# Editing a minibinder against a UspA-family protein

The target was a nucleotide-binding universal stress protein of the UspA family from Desulfofustis.

Target sequence: MVEVKKILACIDLSDYSEEVLDYAITLARMFRAEVVIINVINKREIDAISMAGQHYPELVNVATYMQRTKADRRSRIETLLDSVFAGNGIGIAIRIQAGVPFEEILLAINEEKVDLVVLGNKGRTNLARTLLGSHAEKVFRHSPVPVLNVRNRQKFAAAAERRSR

Starting binder sequence: EKEEDIQEVIQEFLIQLAELANDFDNGGDFLKLFFRFLKFILSKARKKKPSPGGVDPEDSEHLKKLKKDFKEVKKEIEKMAKEQE

Here is the predicted structure of the unmutated complex.
Amino acid sequence: MVEVKKILACIDLSDYSEEVLDYAITLARMFRAEVVIINVINKREIDAISMAGQHYPELVNVATYMQRTKADRRSRIETLLDSVFAGNGIGIAIRIQAGVPFEEILLAINEEKVDLVVLGNKGRTNLARTLLGSHAEKVFRHSPVPVLNVRNRQKFAAAAERRSR
Amino acid sequence: EKEEDIQEVIQEFLIQLAELANDFDNGGDFLKLFFRFLKFILSKARKKKPSPGGVDPEDSEHLKKLKKDFKEVKKEIEKMAKEQE
């Protein structure tokens, strides 16, 4: 019997995030597992702010940006969690990291010793012509544990309807 | 005190603007837009006439205009992100 004790839910606050979290919590109930939610402040954001801080040091402070952004991301994730989960005795931790998303996710897999990863098939760009987002693909390729890719059911259903015509 | 209010608005804008990086396929395209609009907003945040102290109605109106400008910039960038598809 496969033993799943800790699940990593990758939440980028996109259209996929509610379904990702719902699947992770549902599976955690089934396995009596803990959930670690990871959100990554993208290196692209940090680079933009760092460059702004070099040009406008009196107005832009990278450390302040990071502190406030982590608080903002935690608050938004807690709100999302309240909409999906009504309190059910499952241990849930929120981990907010900064860096390249797939790299931080892979690091978290090792550091948290997770047994399963749940992530959205695509992210915030959600390009219709691509099958798998770039970070989801890289996590799938390099993860030492199983990865559950969650699809957007409405977008998938719309594409299937067009093909069936 | 009042400088902190403007700084709070700028920090909130920076958070919202930088997060839009995630909506672009090309990081270089985002950076060009980010700096163009950052420069615009920071120029609008600068007051030309200092208030002699306390709460000034002109300062409150300036802050409202700045927040409105932030919302307009955010909407414009979001539109550009959707159009890249």

All structures and changes in binding described here were computed, not measured.

## Trial 1

The binder edits were E to D at position 12, I to F at 15, L to M at 31 and I to A at 41. I15 had packed against target Y65 and R68, and L31 against target A48 and M51; the other two had no steady contacts.

The variant was predicted to bind more tightly and became the baseline. F15 kept the old partners and added target I49, V60 and T64, while M31 retained its contacts and A41 gained none. D12 formed a salt bridge with target R68, and binder E8 lost its own. The broader ring plausibly filled the hydrophobic patch better, though no edit was tested alone.

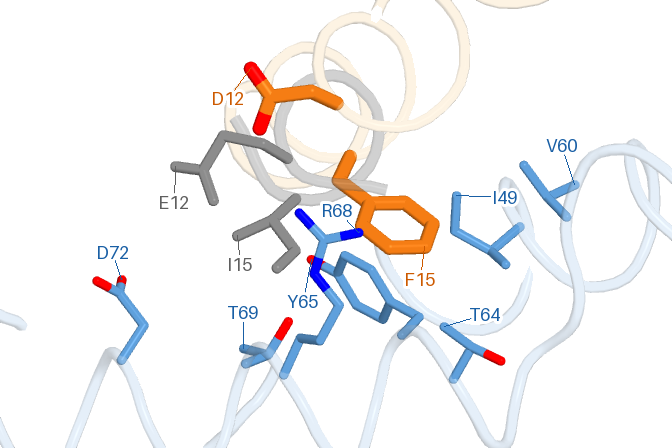
I to F at 15 and E to D at 12 near target I49, V60, Y65 and R68, with old side chains gray, new ones orange and target residues blue. Throughout, dashed lines are the polar contacts of just the one model drawn; the text follows the consensus of the predictions, so the two can differ.

## Trial 2

This trial changed binder E to Q at position 19, F to M at 24, N to H at 26 and E to D at 85. E19 had bridged to target R73 and R76, near the like-charged D72. F24's backbone hydrogen-bonded to target R44, N26 grazed it, and E85 rested on target L127.

Predicted binding was far weaker, with no reliable placement of the binder. Removing an acid from between arginines may have contributed.

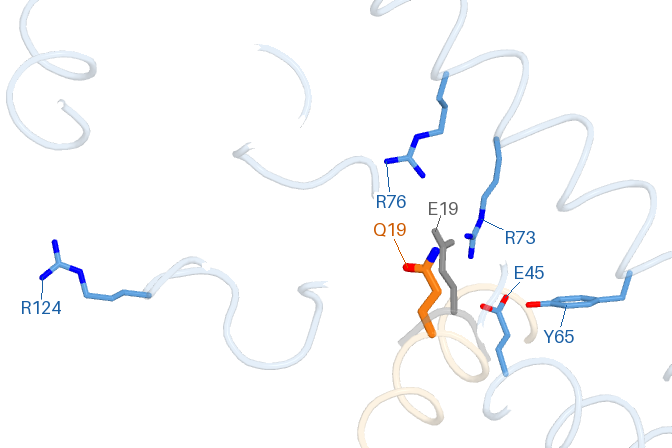
E to Q at 19, with target R73, R76 and R124.

## Trial 3

The binder took D to Y at position 12, N to K at 22, D to E at 25 and F to Y at 34. D12 had paired with target R68, and N22 had hydrogen-bonded to target N42 and E45. D25's backbone bonded to target R44, and F34 covered target A48 and A52.

This design was predicted to bind much more weakly, and its docking was uncertain. A lysine probably could not reproduce the short amide's hydrogen bonds, and target R124 nearby might have repelled it.

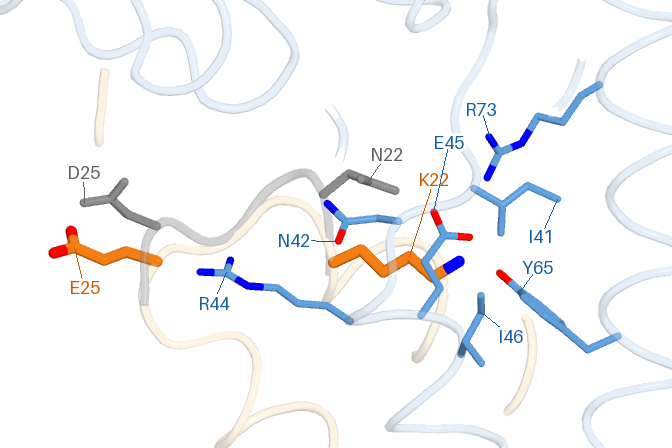
N to K at 22 and D to E at 25, overlaid on the earlier pose, with target N42, R44 and E45.

## Trial 4

Here the binder edits were I to M at position 10, F to I at 15, N to D at 22 and D to Y at 23. I10 had touched target L59, F15 had filled the patch around target Y65, N22 had bonded to target N42 and E45, and D23 had paired with target R124.

Far weaker binding was predicted, without a trustworthy pose. Isoleucine at 15 had been tolerated at the start, so I suspected the polar edits: an acid beside target E45, and no acid at 23 for target R124.

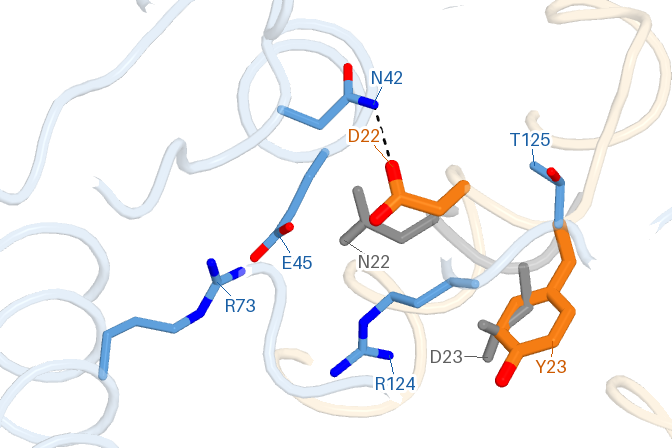
N to D at 22 and D to Y at 23, with target N42, E45 and R124.

## Trial 5

Binder A went to L at position 18, M to R at 31, F to W at 35 and L to V at 38. A18 had sat against target E45, I49 and Y65. The other three had shared the target surface formed by A48, M51, A52 and Y56.

The variant was predicted to bind far more weakly and found no convincing orientation. Leucine may have crowded the alanine's niche, and arginine would have brought charge onto a nonpolar surface.

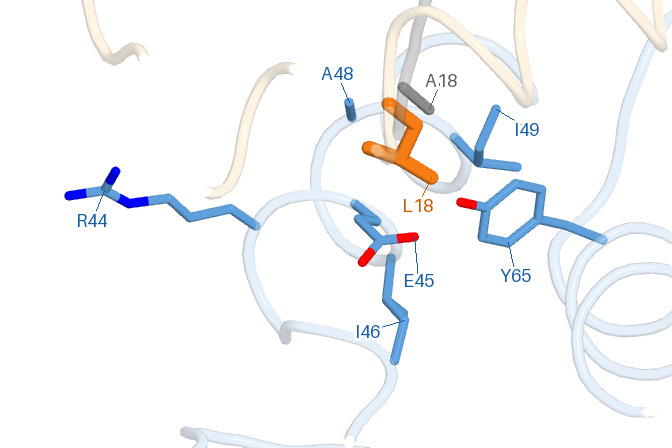
A to L at 18, overlaid on the earlier pose, with target E45, I49 and Y65.

## Trial 6

The binder edits were Q to E at position 7, D to P at 12, E to N at 19 and F to M at 24. Q7 had skimmed target E58 and L59, D12 and E19 had formed salt bridges with target arginines, and F24's backbone had bonded to target R44.

Binding was predicted to be much weaker, and the complex could not be modelled with confidence. Two bridging acids were gone, and proline, lacking a backbone NH, could have disrupted the first helix.

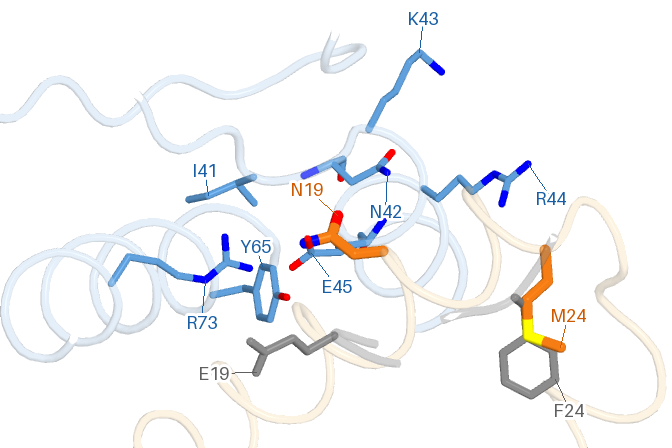
E to N at 19 and F to M at 24, overlaid on the earlier pose, with target R44, E45 and R73.

## Trial 7

This variant carried binder A to K at position 18, F to H at 35, L to F at 38 and L to F at 42. A18 had nestled against target E45, I49 and Y65, F35 against target M51, and both leucines against target Y56.

It was predicted to bind far more weakly, with no dependable pose. Three positions had grown, so crowding seemed plausible; even a possible charge pairing with target E45 did not rescue the design.

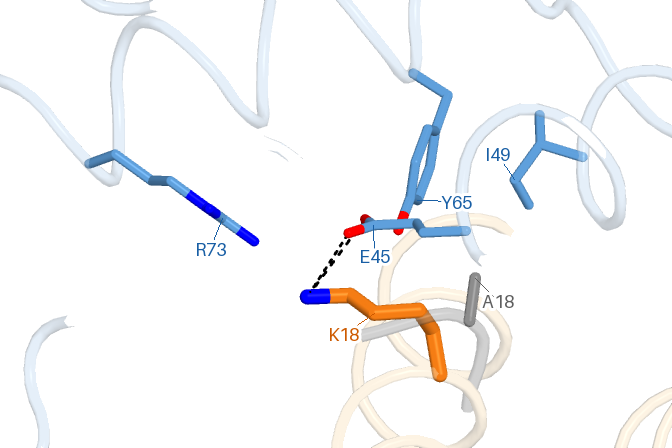
A to K at 18, with target E45, I49 and Y65.

## Trial 8

The binder changed Q to I at position 7, I to T at 10, A to V at 21 and L to A at 42. Q7 had brushed target E58 and L59, I10 had packed on target L59, A21 on target R44, and L42 on target Y56.

Tighter binding was predicted, and all four edits entered the baseline. V21 packed against both target R44 and E45, and its backbone hydrogen-bonded to R44. T10 and A42 kept their partners, while I7 only grazed target L59. Binder F35 also reached target H55, and binder R46 reached target Y56. Valine may have filled spare room while the smaller residue at 42 let the second helix settle, but their contributions could not be separated.

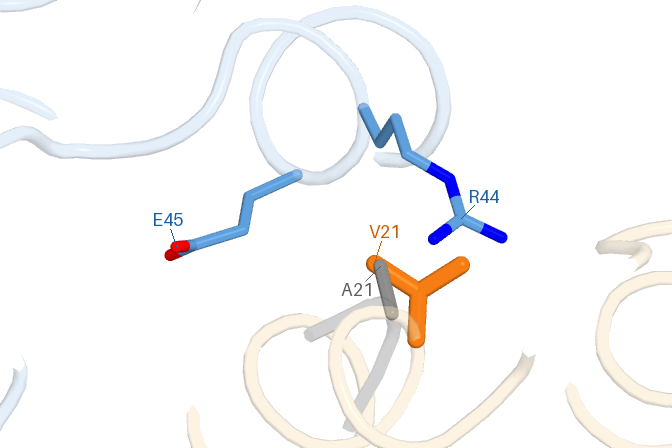
A to V at 21, with target R44 and E45.

## Trial 9

Next came binder F to Y at position 15, L to D at 20, D to S at 23 and R to K at 46. F15 had occupied the patch around target Y65, L20 had grazed target R124, and D23 had bridged to it. R46 had contacted target Y56 and paired with target E58.

The design was predicted to bind much more weakly, leaving its placement in doubt. Burying a hydroxyl at 15 or losing the acid at 23 could have been costly.

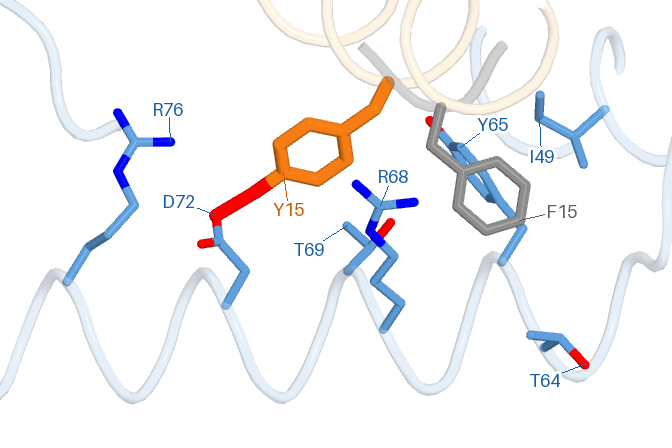
F to Y at 15, with target I49, T64, Y65 and R68.

## Trial 10

The binder edits were I to L at position 7, E to Q at 19, R to M at 46 and E to M at 85. I7 had skimmed target L59, and E85 had rested on target L127. In this baseline E19 had bridged to target R76 and R124, and R46 to target E58.

Predicted binding weakened sharply. L7 packed on target L59 and Q19 hydrogen-bonded to target E45, but M46 had no steady partner and M85 made only glancing contacts. The salt bridges from 19 and 46 disappeared, as did binder D23's to target R124. The new neutral contacts apparently could not replace those charge pairs.

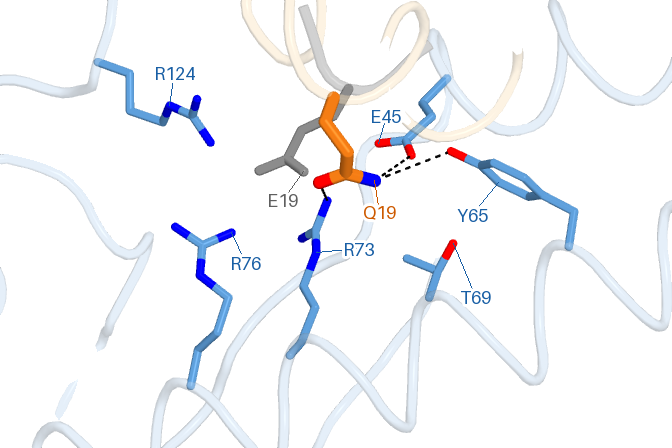
E to Q at 19, with target E45, R76 and R124.

## Trial 11

Binder V returned to A at position 21, alongside N to E at 22, D to E at 23 and Q to E at 84. V21 had packed on target R44 and E45, and N22 had bonded to target N42, E45 and T125. D23 had paired with target R124, while Q84 lightly touched target T125 and L127.

The variant was predicted to bind far more weakly, and no pose was secure. Since alanine at 21 had been tolerated earlier, another acid facing target E45 from position 22 was a likelier cause.

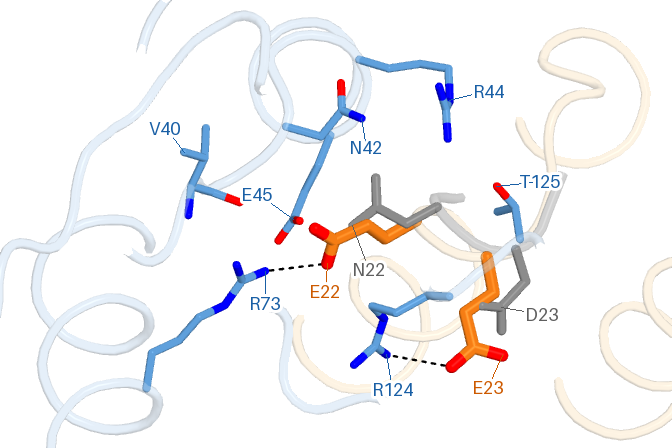
N to E at 22 and D to E at 23, with target N42, E45 and R124.

## Trial 12

This trial made binder V to T at position 21, F to R at 24, L to A at 38 and Q to V at 84. V21 and F24 had both bonded to target R44 through their backbones. L38 had covered target A52 and Y56, and Q84 had grazed target T125 and L127.

Much weaker binding was predicted, with the docking unresolved. An arginine near target R44 may have been repelled, and alanine at 38 offered less packing surface.

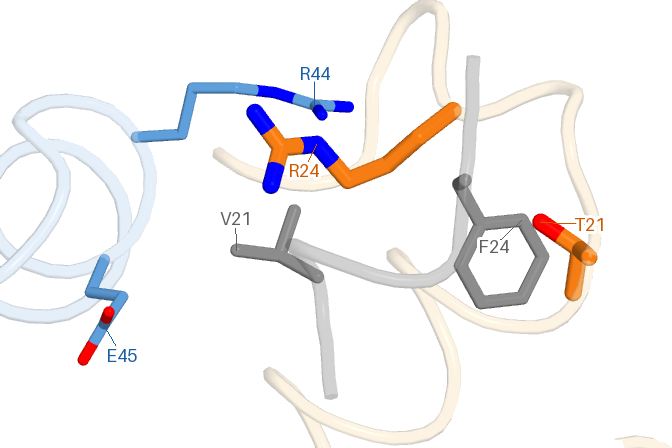
F to R at 24 and V to T at 21, overlaid on the earlier pose, with target R44 and E45.

## Trial 13

The binder took L to N at position 14, F to W at 24, F to Y at 30 and F to M at 34. L14 had packed on target L59, and F24's backbone had bonded to target R44. F30 had brushed target A48, and F34 had covered target A48 and A52.

This combination was predicted to bind far more weakly and lacked a credible pose. Asparagine probably suited the target leucine poorly, and replacing three phenylalanines may have disturbed the binder's own core.

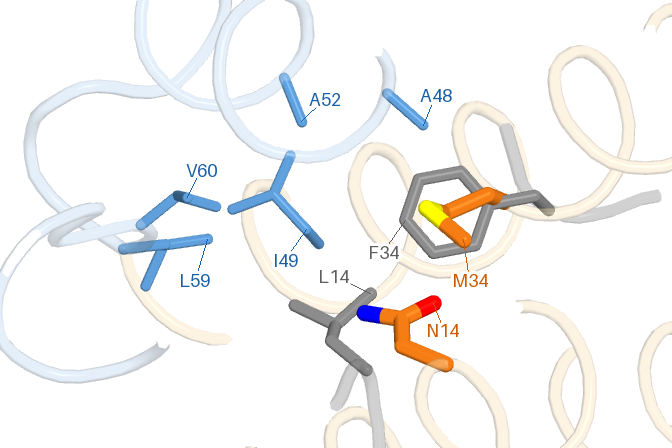
F to M at 34 and L to N at 14, with target A48, A52 and L59.

## Trial 14

The binder edits were Q to H at position 11, A to L at 18, Q to R at 84 and E to N at 85. Q11 had hydrogen-bonded to target R68 and the backbone of target L59. A18 had packed on target I49 and Y65, and the last two residues lay by target L127.

Binding was predicted to be far weaker, and the binder's position was uncertain. Histidine may not have reached both of glutamine's partners, and position 18 was again enlarged.

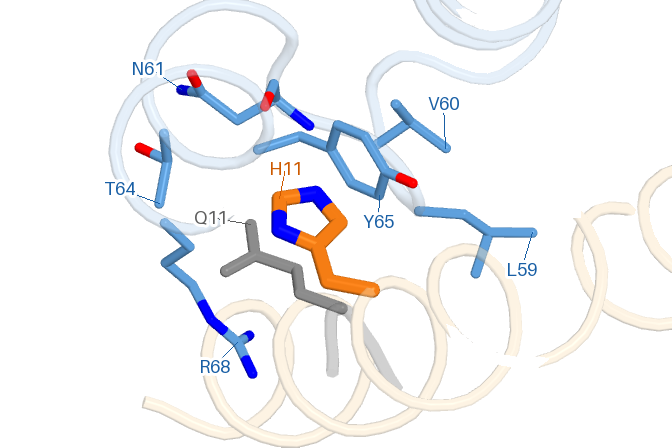
Q to H at 11, with target L59 and R68.

## Trial 15

Binder F went to W at position 34, F to M at 35, A to G at 42 and R to E at 46. F34 had covered target A48 and A52, and F35 target M51 and H55. A42 and R46 had touched target Y56, with R46 also pairing with target E58.

The variant was predicted to bind more weakly. W34 traded target A52 for I49, M35 lost target H55, and G42 only grazed target Y56 and L59. E46 still touched target Y56 but made no salt bridge. Thinner packing and the reversed charge probably both mattered.

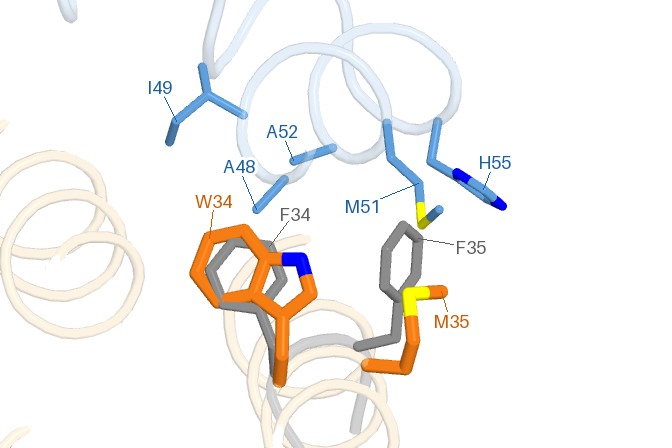
F to W at 34 and F to M at 35, with target A48, I49, M51, A52 and H55.

## What the target wants from a binder

The best design came from trial 8 and included the edits from trial 1. It had a confidently modelled interface and was predicted to bind far more tightly than the start.

Final binder sequence: EKEEDIIEVTQDFLFQLAELVNDFDNGGDFMKLFFRFLKFAASKARKKKPSPGGVDPEDSEHLKKLKKDFKEVKKEIEKMAKEQE

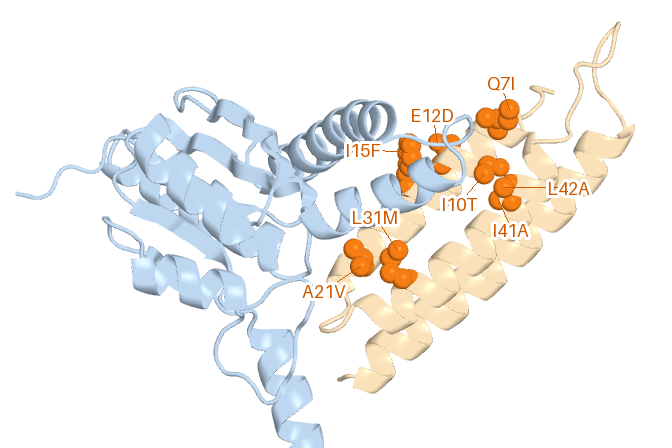
The final complex, with the target pale blue, the binder pale orange and side chains changed from the start as orange spheres.

Because edits always came in groups, preferences at single positions remained inferences. On the binder's first helix, the predictions favored phenylalanine at 15 against target I49, V60 and Y65, a hydrophobe at 14, a small residue at 18 and valine at 21. On the second, they favored nonpolar M31, F34, F35 and L38 along the target surface from A48 to Y56, with alanine sufficient at 42.

Around this packing, the favored binder residues were amides at 11 and 22 for hydrogen bonding, acids at 19 and 23 for target R76 and R124, and arginine at 46 for target E58. The predictions argued against bulk at 18, charge at 22, replacing F24, proline in the first helix, polar groups on the hydrophobic face, and neutralizing or reversing those salt bridges.